# Editing a nanobody against a Bacillaceae PH domain-containing protein

The surface covered by the binder consisted of the C-terminal helix of a PH domain-containing protein from Bacillaceae, the short tail that follows it, and neighboring strands and loops. The binder was a 120-residue nanobody. All structures and binding effects described here came from calculation, and none from experiment.

Target sequence: MLISHPYIKVNRKIMNNEQHLIEIEENLVLYKDKVISASDYFHLQDVLDMSFKSISGDSGFLYLHTNRGVFSFHTKTNPVEFIHFYHHLKEKR

Starting nanobody: QVQLQESGGGLVQAGGSLRLSCAASGRTDSIALFAWFRQTPGKEREFVAAIGMKSGTTLYADSVKGRLTISRGNAKNTVSLQMNVLKPDDTAVYYCAAYVYSNGRTYRYWGQGTQVTVSS

Co-folded model of the target and the binder:
Amino acid sequence: MLISHPYIKVNRKIMNNEQHLIEIEENLVLYKDKVISASDYFHLQDVLDMSFKSISGDSGFLYLHTNRGVFSFHTKTNPVEFIHFYHHLKEKR
Amino acid sequence: QVQLQESGGGLVQAGGSLRLSCAASGRTDSIALFAWFRQTPGKEREFVAAIGMKSGTTLYADSVKGRLTISRGNAKNTVSLQMNVLKPDDTAVYYCAAYVYSNGRTYRYWGQGTQVTVSS
């Protein structure tokens, strides 16, 4: 593991015919050859870009631009260090 | 705009130590990561070490692990590279790099380099 960054995953639960939304903290984890979330595994070569759009303060959405489409991760803290380590791994120089 | 100035290079005997420093000026409030690279004549610039300025997370090239230590410096937006048990193979120009995230993109800025020479 090189670096991880927490994100919020919203789960839907149905109890007595009522939908409940719960927030669970998960981690996005960067390795030298892969990126792993709670739900998905990406080979690093399949992650084409990574970007962040701030919504309020340090909070916002981290986007993985992949060969399988765009995946979004709601982060409560600024993920720019995570993004920079990712870009470093993609750039050999 | 970010400007980087390396310092601390020089001549040292094998087995000796040097401490390199890199200071950033300009729009430094958005620097999230610093790195050190080195280059010998006729070869491509090679990665040495990186540090995340918020987390302190470090990454080292295998060739320098255990001998070189990157750390955040005493002054704001300063990093250092402690180089111990130096070998002739460590002779190179050492470059500081800073990573800035702006307008949805990562930009990498380079210093001018400082020469490190290790004599046997």

Residues were numbered sequentially along each chain, without an antibody numbering scheme. In the starting model, the nanobody's CDR loops lay across the target's helix from V80 to H88, while its framework reached the tail at R93. Each round edited the best design so far, called the template, and was compared with it. Edited positions always belong to the binder, and the residues they contact belong to the target.

## The face of the helix

Round 1 made the edit S55G in CDR2, where the serine had hydrogen-bonded to the target's E81 through both backbone and side chain. Predicted binding was weaker, and the variant could not be placed reliably on the target. Glycine lacks the hydroxyl and makes a loop more flexible, either of which may have loosened the hold on E81.

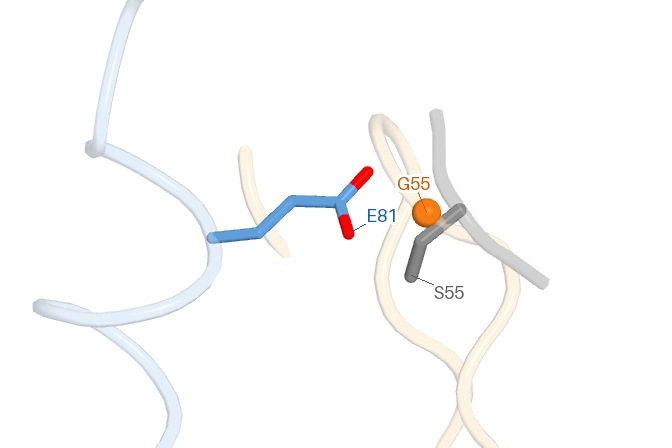
S55G overlaid on the template's pose near E81, with the old side chain in gray, the new one in orange and target residues in blue. Here and below, any dashes link polar atoms that lie close in one sampled model; only those that persist from model to model count as bonds in the text.

Round 2 combined L33F in CDR1 with T106I in CDR3. L33 had rested against H84 and F85, and T106 had both touched and hydrogen-bonded to H84 and H87. The pair was predicted to destabilize the complex, and no dependable pose emerged. Phenylalanine may have crowded the helix, and isoleucine cannot replace a threonine's side-chain hydrogen bonds, but the two effects could not be separated.

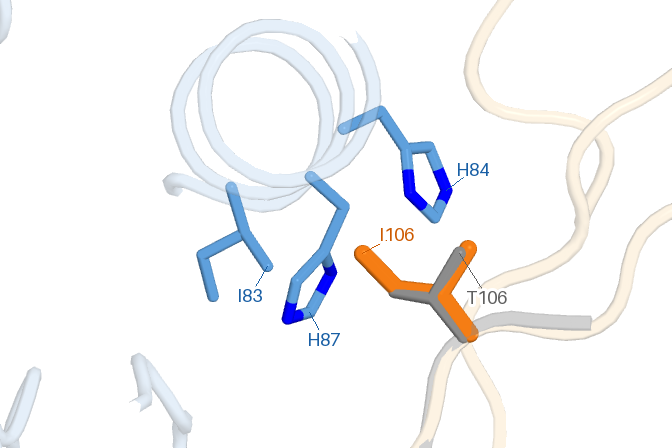
T106I overlaid on the template's pose beside I83, H84 and H87.

In round 3, Y101K replaced a CDR3 tyrosine that had lain against F52, V80, I83 and H84 and formed a hydrogen bond to the F52 backbone. Computed binding went down, and the binder's position became uncertain. A flexible, charged lysine was probably a poor substitute for a ring on this largely nonpolar patch between strand and helix.

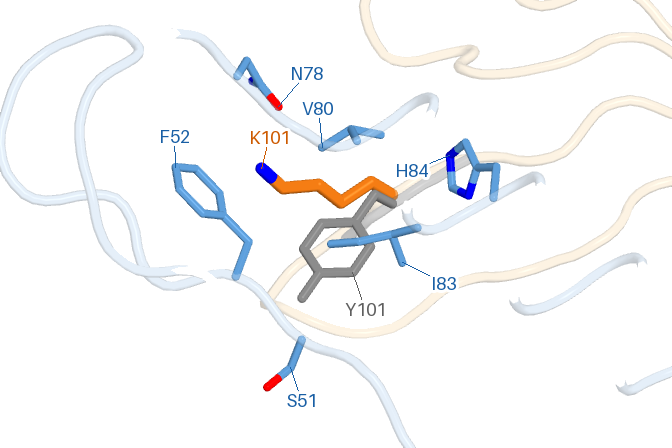
Y101K overlaid on the template's pose near F52, V80, I83 and H84.

Round 4 paired I51D with T106I. I51, in CDR2, had only grazed F85, whereas T106 had engaged H84 and H87. The calculation disfavored the variant and gave no trustworthy arrangement of the complex. Position 51 usually points into a nanobody's core, so a charge there may have disturbed the loop, although T106I could also have been responsible.

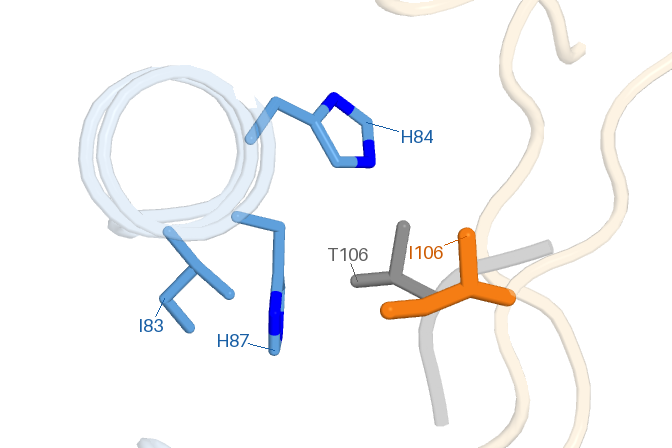
T106I beside the target's I83, H84 and H87.

Round 5 introduced T57D at a CDR2 threonine that had leaned on F85. The edit was predicted to be harmful and left the pose unresolved. A likely reason was the cost of shielding a carboxylate from water next to a phenyl ring.

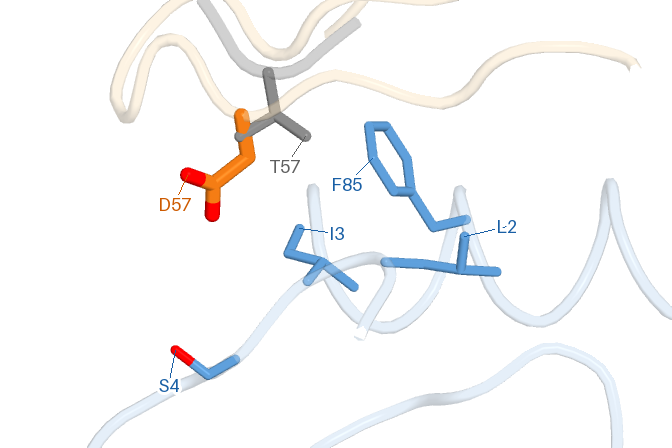
T57D near the target's L2, I3, S4 and F85.

Round 6 tested L33H with T106H, replacing the leucine against H84 and F85 and the threonine against H84 and H87. Computed binding was essentially unchanged, and the starting design remained the template. H33 kept the leucine's contacts, reached H88, and hydrogen-bonded to H84 and H88, while H106 retained only a hydrogen bond to H84. The binder's Y99 lost its hydrogen bond to H88, and Y101 drew away from I83 and H84, so gains and losses may have cancelled.

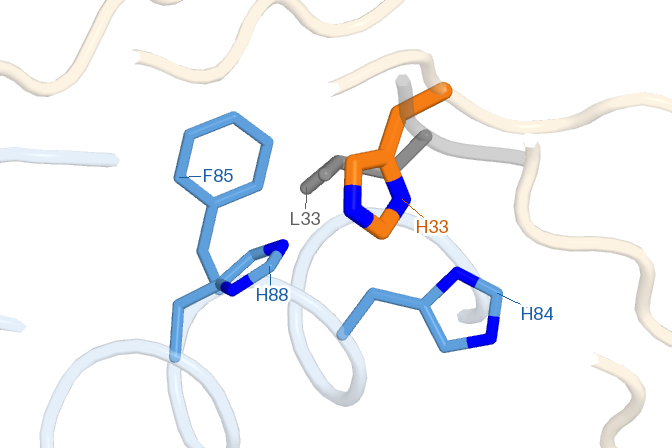
L33H beside the target's H84, F85 and H88.

Round 7 applied L33Y and Y101W, enlarging both the residue on H84 and F85 and the one spanning F52, V80, I83 and H84. Predicted binding weakened, with no well-defined pose. Either ring may have been too large for its site, and tryptophan also lacks the hydroxyl suited to reaching the F52 backbone.

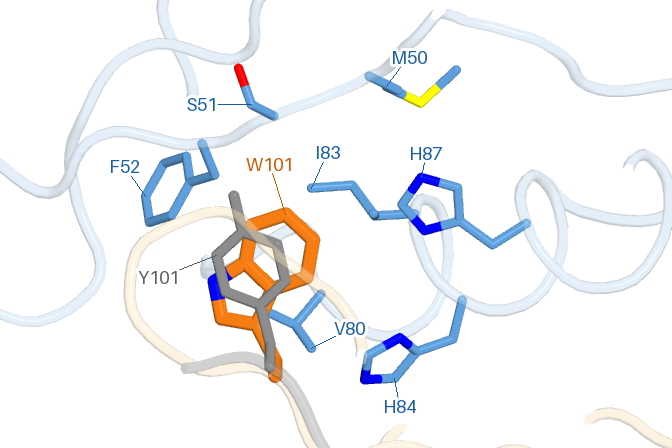
Y101W overlaid on the template's pose near F52, V80, I83, H84 and H87.

## The tail and the edges of the site

In round 8, R108T removed a CDR3 arginine that had formed a salt bridge with E91. The edit was predicted to stabilize the complex, and the variant became the template. T108 had no persistent partner on the target. Elsewhere, the binder's A32 met V80, L33 met E81 and F47 met K92, while Y99 lost its hydrogen bond to H88 and Y101 lost its hold on the F52 backbone and I83. The binder may have settled differently, but these mixed changes did not clearly explain the gain.

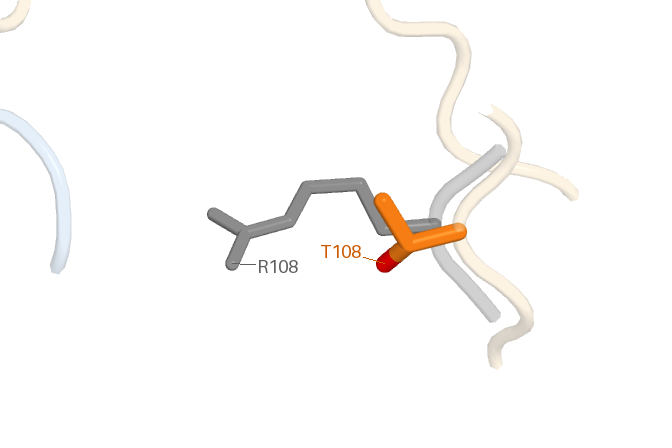
R108T with the previous binder overlaid on the new pose and no target residue near enough to be drawn.

Round 9 combined T57N and T106Y. In the new template, T57 touched L2 and F85, and T106 touched H84. Computed binding fell sharply, and the complex could not be modelled with confidence. Asparagine may have been too polar for the L2 and F85 patch, or tyrosine too bulky beside the helix, but neither was tested alone.

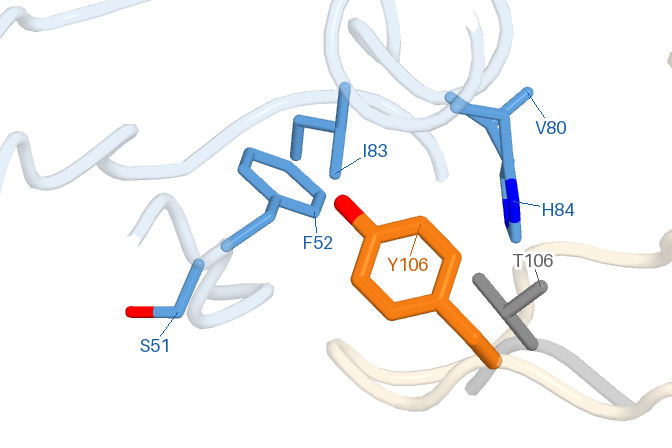
T106Y overlaid on the template's pose near F52, V80, I83 and H84.

Round 10 made I31G in CDR1, where the isoleucine had no lasting contact with the target. The calculation favored this edit, and it was carried forward. The pose shifted, bringing G31 lightly against V80, E81 and H84. The binder gained hydrogen bonds from K54 to the N78 backbone and from the Y99 backbone to H84, and L33 traded contact with E81 for H88, although A32 left V80 and F37 left H88. Removing a bulky, branched side chain probably let the loop sit differently against the helix.

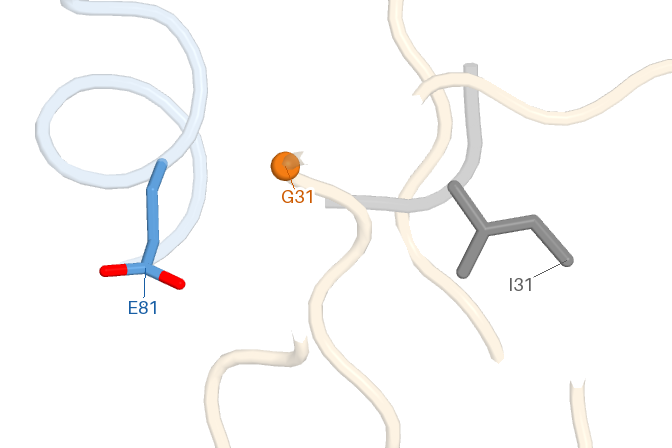
I31G near the target's E81, with the previous binder overlaid on the new pose.

Round 11 joined L59D in CDR2 with T108R, which restored the original arginine. L59 had rested on L2, and T108 had only brushed E91. Predicted binding was much stronger, and this variant became the template. D59 stayed against L2 while forming salt bridges with K32 and K92 and a hydrogen bond to H88. R108 regained its salt bridge with E91 and hydrogen-bonded to the backbone of E91 and R93.

Complementary charges at both positions plausibly outweighed the loss of some helix contacts, the loss of the K54 bond to N78, and a new approach of the binder's K65 to the like-charged K32. Neither edit was isolated on this template, and removing the same arginine had been favored in round 8, so its value may depend on its surroundings.

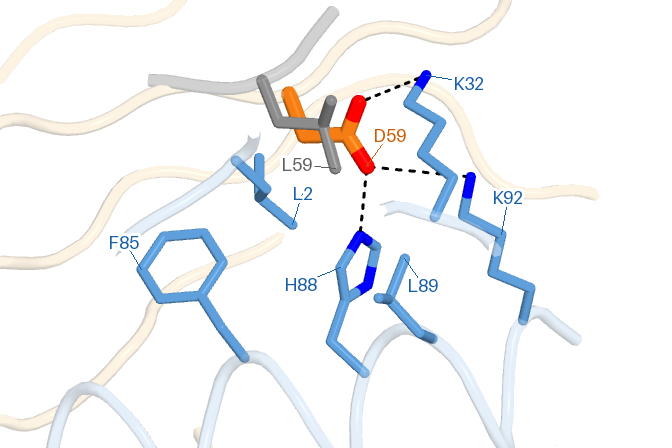
L59D among the target's L2, K32, F85, H88, L89 and K92.

## The helix and its flanking strands

Round 12 made two edits in CDR1, D29W and L33I. D29 had been in marginal contact with V80 and H84, and L33 had lain on H84 and F85. The pair was predicted to destabilize the complex severely. W29 found no stable partner, I33 touched H88 as well as H84 and F85, and the binder's T106 lost its hydrogen bond to H84. The tryptophan thus appeared to add bulk without adding interface.

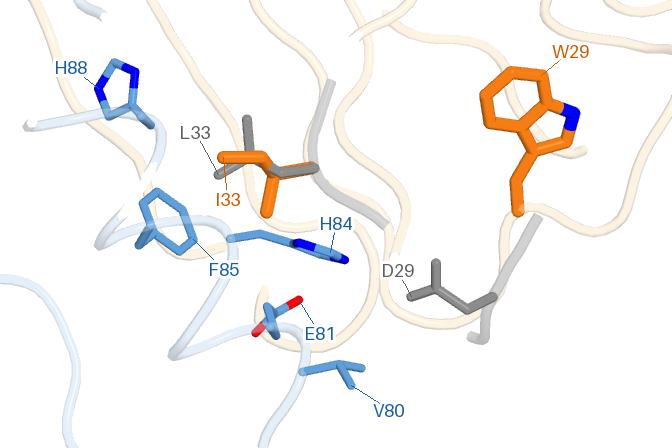
L33I and D29W near the target's V80, E81, H84, F85 and H88.

Round 13 tested L33I alone, again replacing the leucine on H84 and F85. Computed binding went down, though less than in round 12, which suggested that D29W had added to that loss. I33 once more touched H84, F85 and H88, so the contacts did not account for the decline. Branching close to the backbone may have fitted less well than leucine's shape.

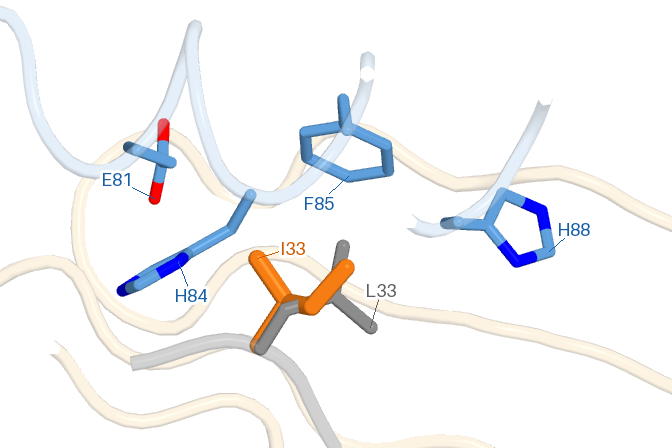
L33I beside the target's E81, H84, F85 and H88.

In round 14, S55R replaced the serine whose backbone and hydroxyl had hydrogen-bonded to E81. The calculation disfavored the edit. R55 kept the backbone bond, formed a salt bridge with E81, touched I3 and hydrogen-bonded to the S4 backbone, while the binder's T57 lost contact with L2. Taken with round 1, this suggested that a short hydroxyl side chain suited the site better than either no side chain or a long, flexible one.

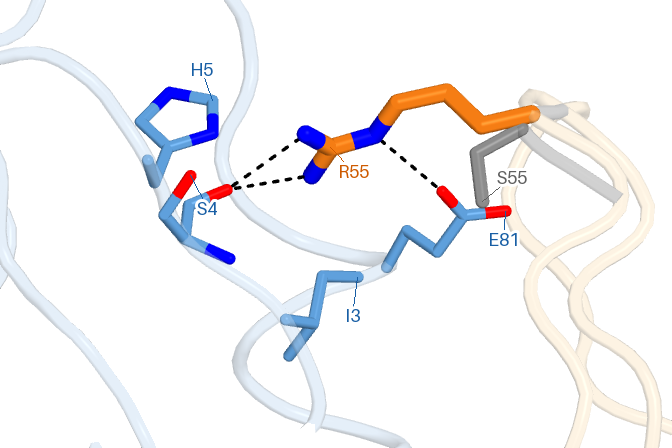
S55R near the target's I3, S4, H5 and E81.

Round 15 introduced Y99S in CDR3. The tyrosine had covered H84, H87 and H88, with its backbone hydrogen-bonded to H84. Predicted binding was weaker. S99 touched only H84, and the binder lost the hydrogen bonds from Y101 to F52 and from T106 to H84, as well as the F37 contact with R93. New contacts from L33 and Y107 to H88 evidently did not compensate. The ring probably both covered the histidines and braced the neighboring CDR3 residues.

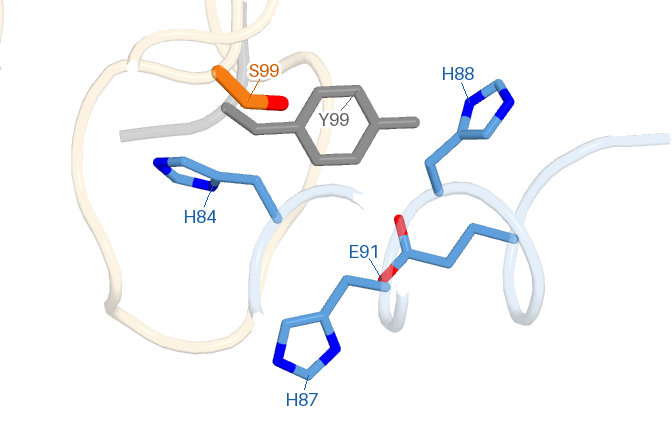
Y99S near the target's H84, H87, H88 and E91.

Round 16 combined T57L with R108Y. T57 had touched L2 and F85, and R108 had held E91 by a salt bridge and the backbone of E91 and R93 by hydrogen bonds. The pair was predicted to be harmful. L57 touched only I3, and Y108 merely lay against E91. The binder also lost the D59 salt bridge with K32, the F37 contact with R93 and the Y99 backbone bond to H84. Either the weaker grip on the tail or the departure from F85 could have caused the decline.

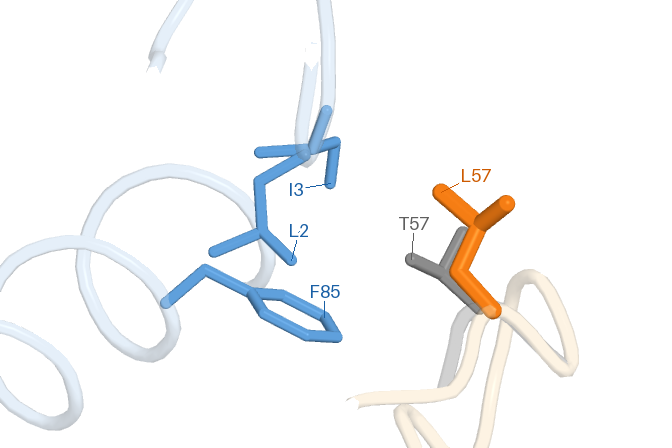
T57L near the target's L2, I3 and F85.

Round 17 made the single edit T57I at the threonine against L2 and F85. It was predicted to be harmless but offered no gain, and the template was retained. I57 kept L2 and F85 and added I3, while the binder's Y101 lost I83. Isoleucine shares threonine's branching at the beta carbon, unlike the aspartate, asparagine and leucine tried earlier, so shape probably mattered more here than the hydroxyl.

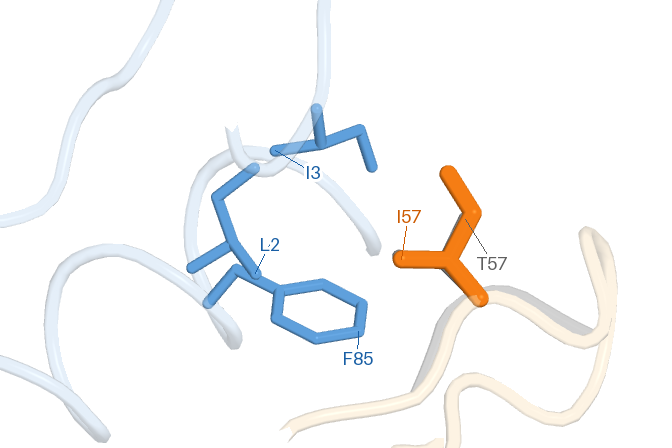
T57I near the target's L2, I3 and F85.

In round 18, Y101L replaced the tyrosine that lay on V80, I83 and H84 and hydrogen-bonded to the F52 backbone. Computed binding declined. L101 touched V80 and made a backbone hydrogen bond to H84, but reached neither I83 nor F52. Together with the lysine and tryptophan variants, this suggested that the site favored tyrosine's particular combination of a flat ring and a terminal hydroxyl.

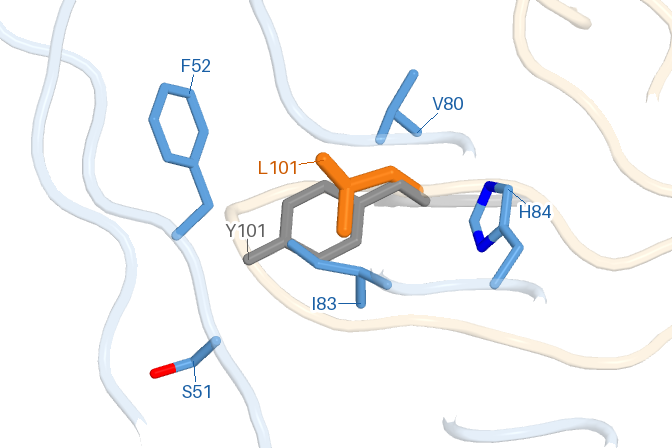
Y101L near the target's S51, F52, V80, I83 and H84.

Round 19 paired G31N with T106D. G31 had lightly touched V80, E81 and H84, and T106 had lain against H84 and H87 with a hydrogen bond to H84. Predicted binding stayed about level, and the edits were not adopted. N31 rested on V80 and made a backbone hydrogen bond to H84, while D106 touched and hydrogen-bonded to both H84 and H87. Small polar residues seemed tolerable here, with their gains perhaps offset as the binder's T57 left L2 and Y101 left H84.

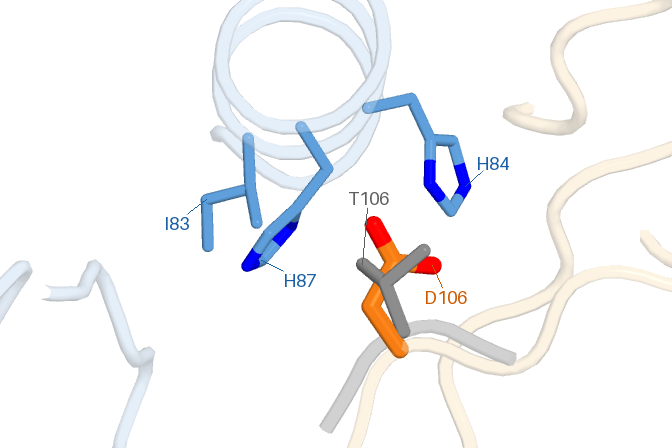
T106D beside the target's I83, H84 and H87.

## What the target wants from a binder

The best design overall came from round 11. It differed from the start only by I31G and L59D, since position 108 had returned to arginine. Its predicted binding was much stronger than that of the starting design, and its interface was modelled with confidence.

Final nanobody: QVQLQESGGGLVQAGGSLRLSCAASGRTDSGALFAWFRQTPGKEREFVAAIGMKSGTTDYADSVKGRLTISRGNAKNTVSLQMNVLKPDDTAVYYCAAYVYSNGRTYRYWGQGTQVTVSS

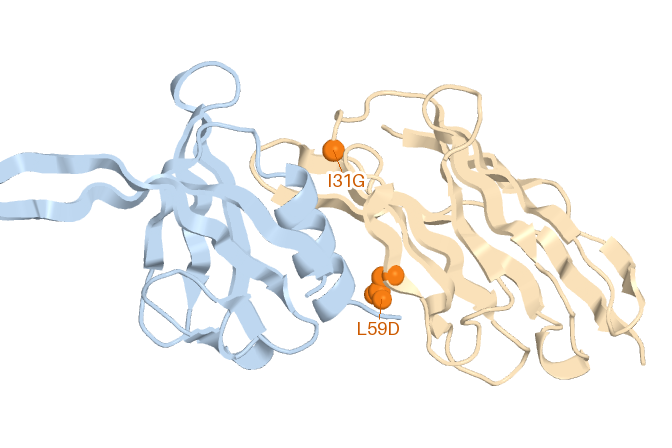
The final complex, with the target in pale blue, the binder in pale orange and the side chains that differ from the start as orange spheres.

The predictions favored close-fitting cover of the target's helix. On the binder, this meant leucine at 33 against H84 and F85, tyrosine at 99 across H84, H87 and H88, and tyrosine at 101 linking V80 and I83 to the F52 backbone. The target's E81 was held by the backbone of binder residues 53 to 55 and the S55 hydroxyl. Position 57 accepted threonine or isoleucine against L2 and F85, and glycine was preferred to isoleucine at 31. Position 106 appeared to tolerate hydrogen-bonding residues such as threonine, aspartate or histidine, although it was never edited alone.

At the edge of the site, the calculation favored complementary charges, with D59 between the target's K32 and K92 and R108 at E91, supported as a pair. The framework residue E44 formed a salt bridge with R93 in both the starting and final models.

The predictions argued against charge on the nonpolar patches facing positions 57 and 101, against shrinking either tyrosine, and against glycine or arginine at 55. Large aromatic replacements at 29, 33, 101, 106 and 108 appeared only in disfavored pairs, which warrants caution without assigning individual blame. Extra contacts alone were an unreliable guide, since both L33I and S55R added some and still lowered computed binding.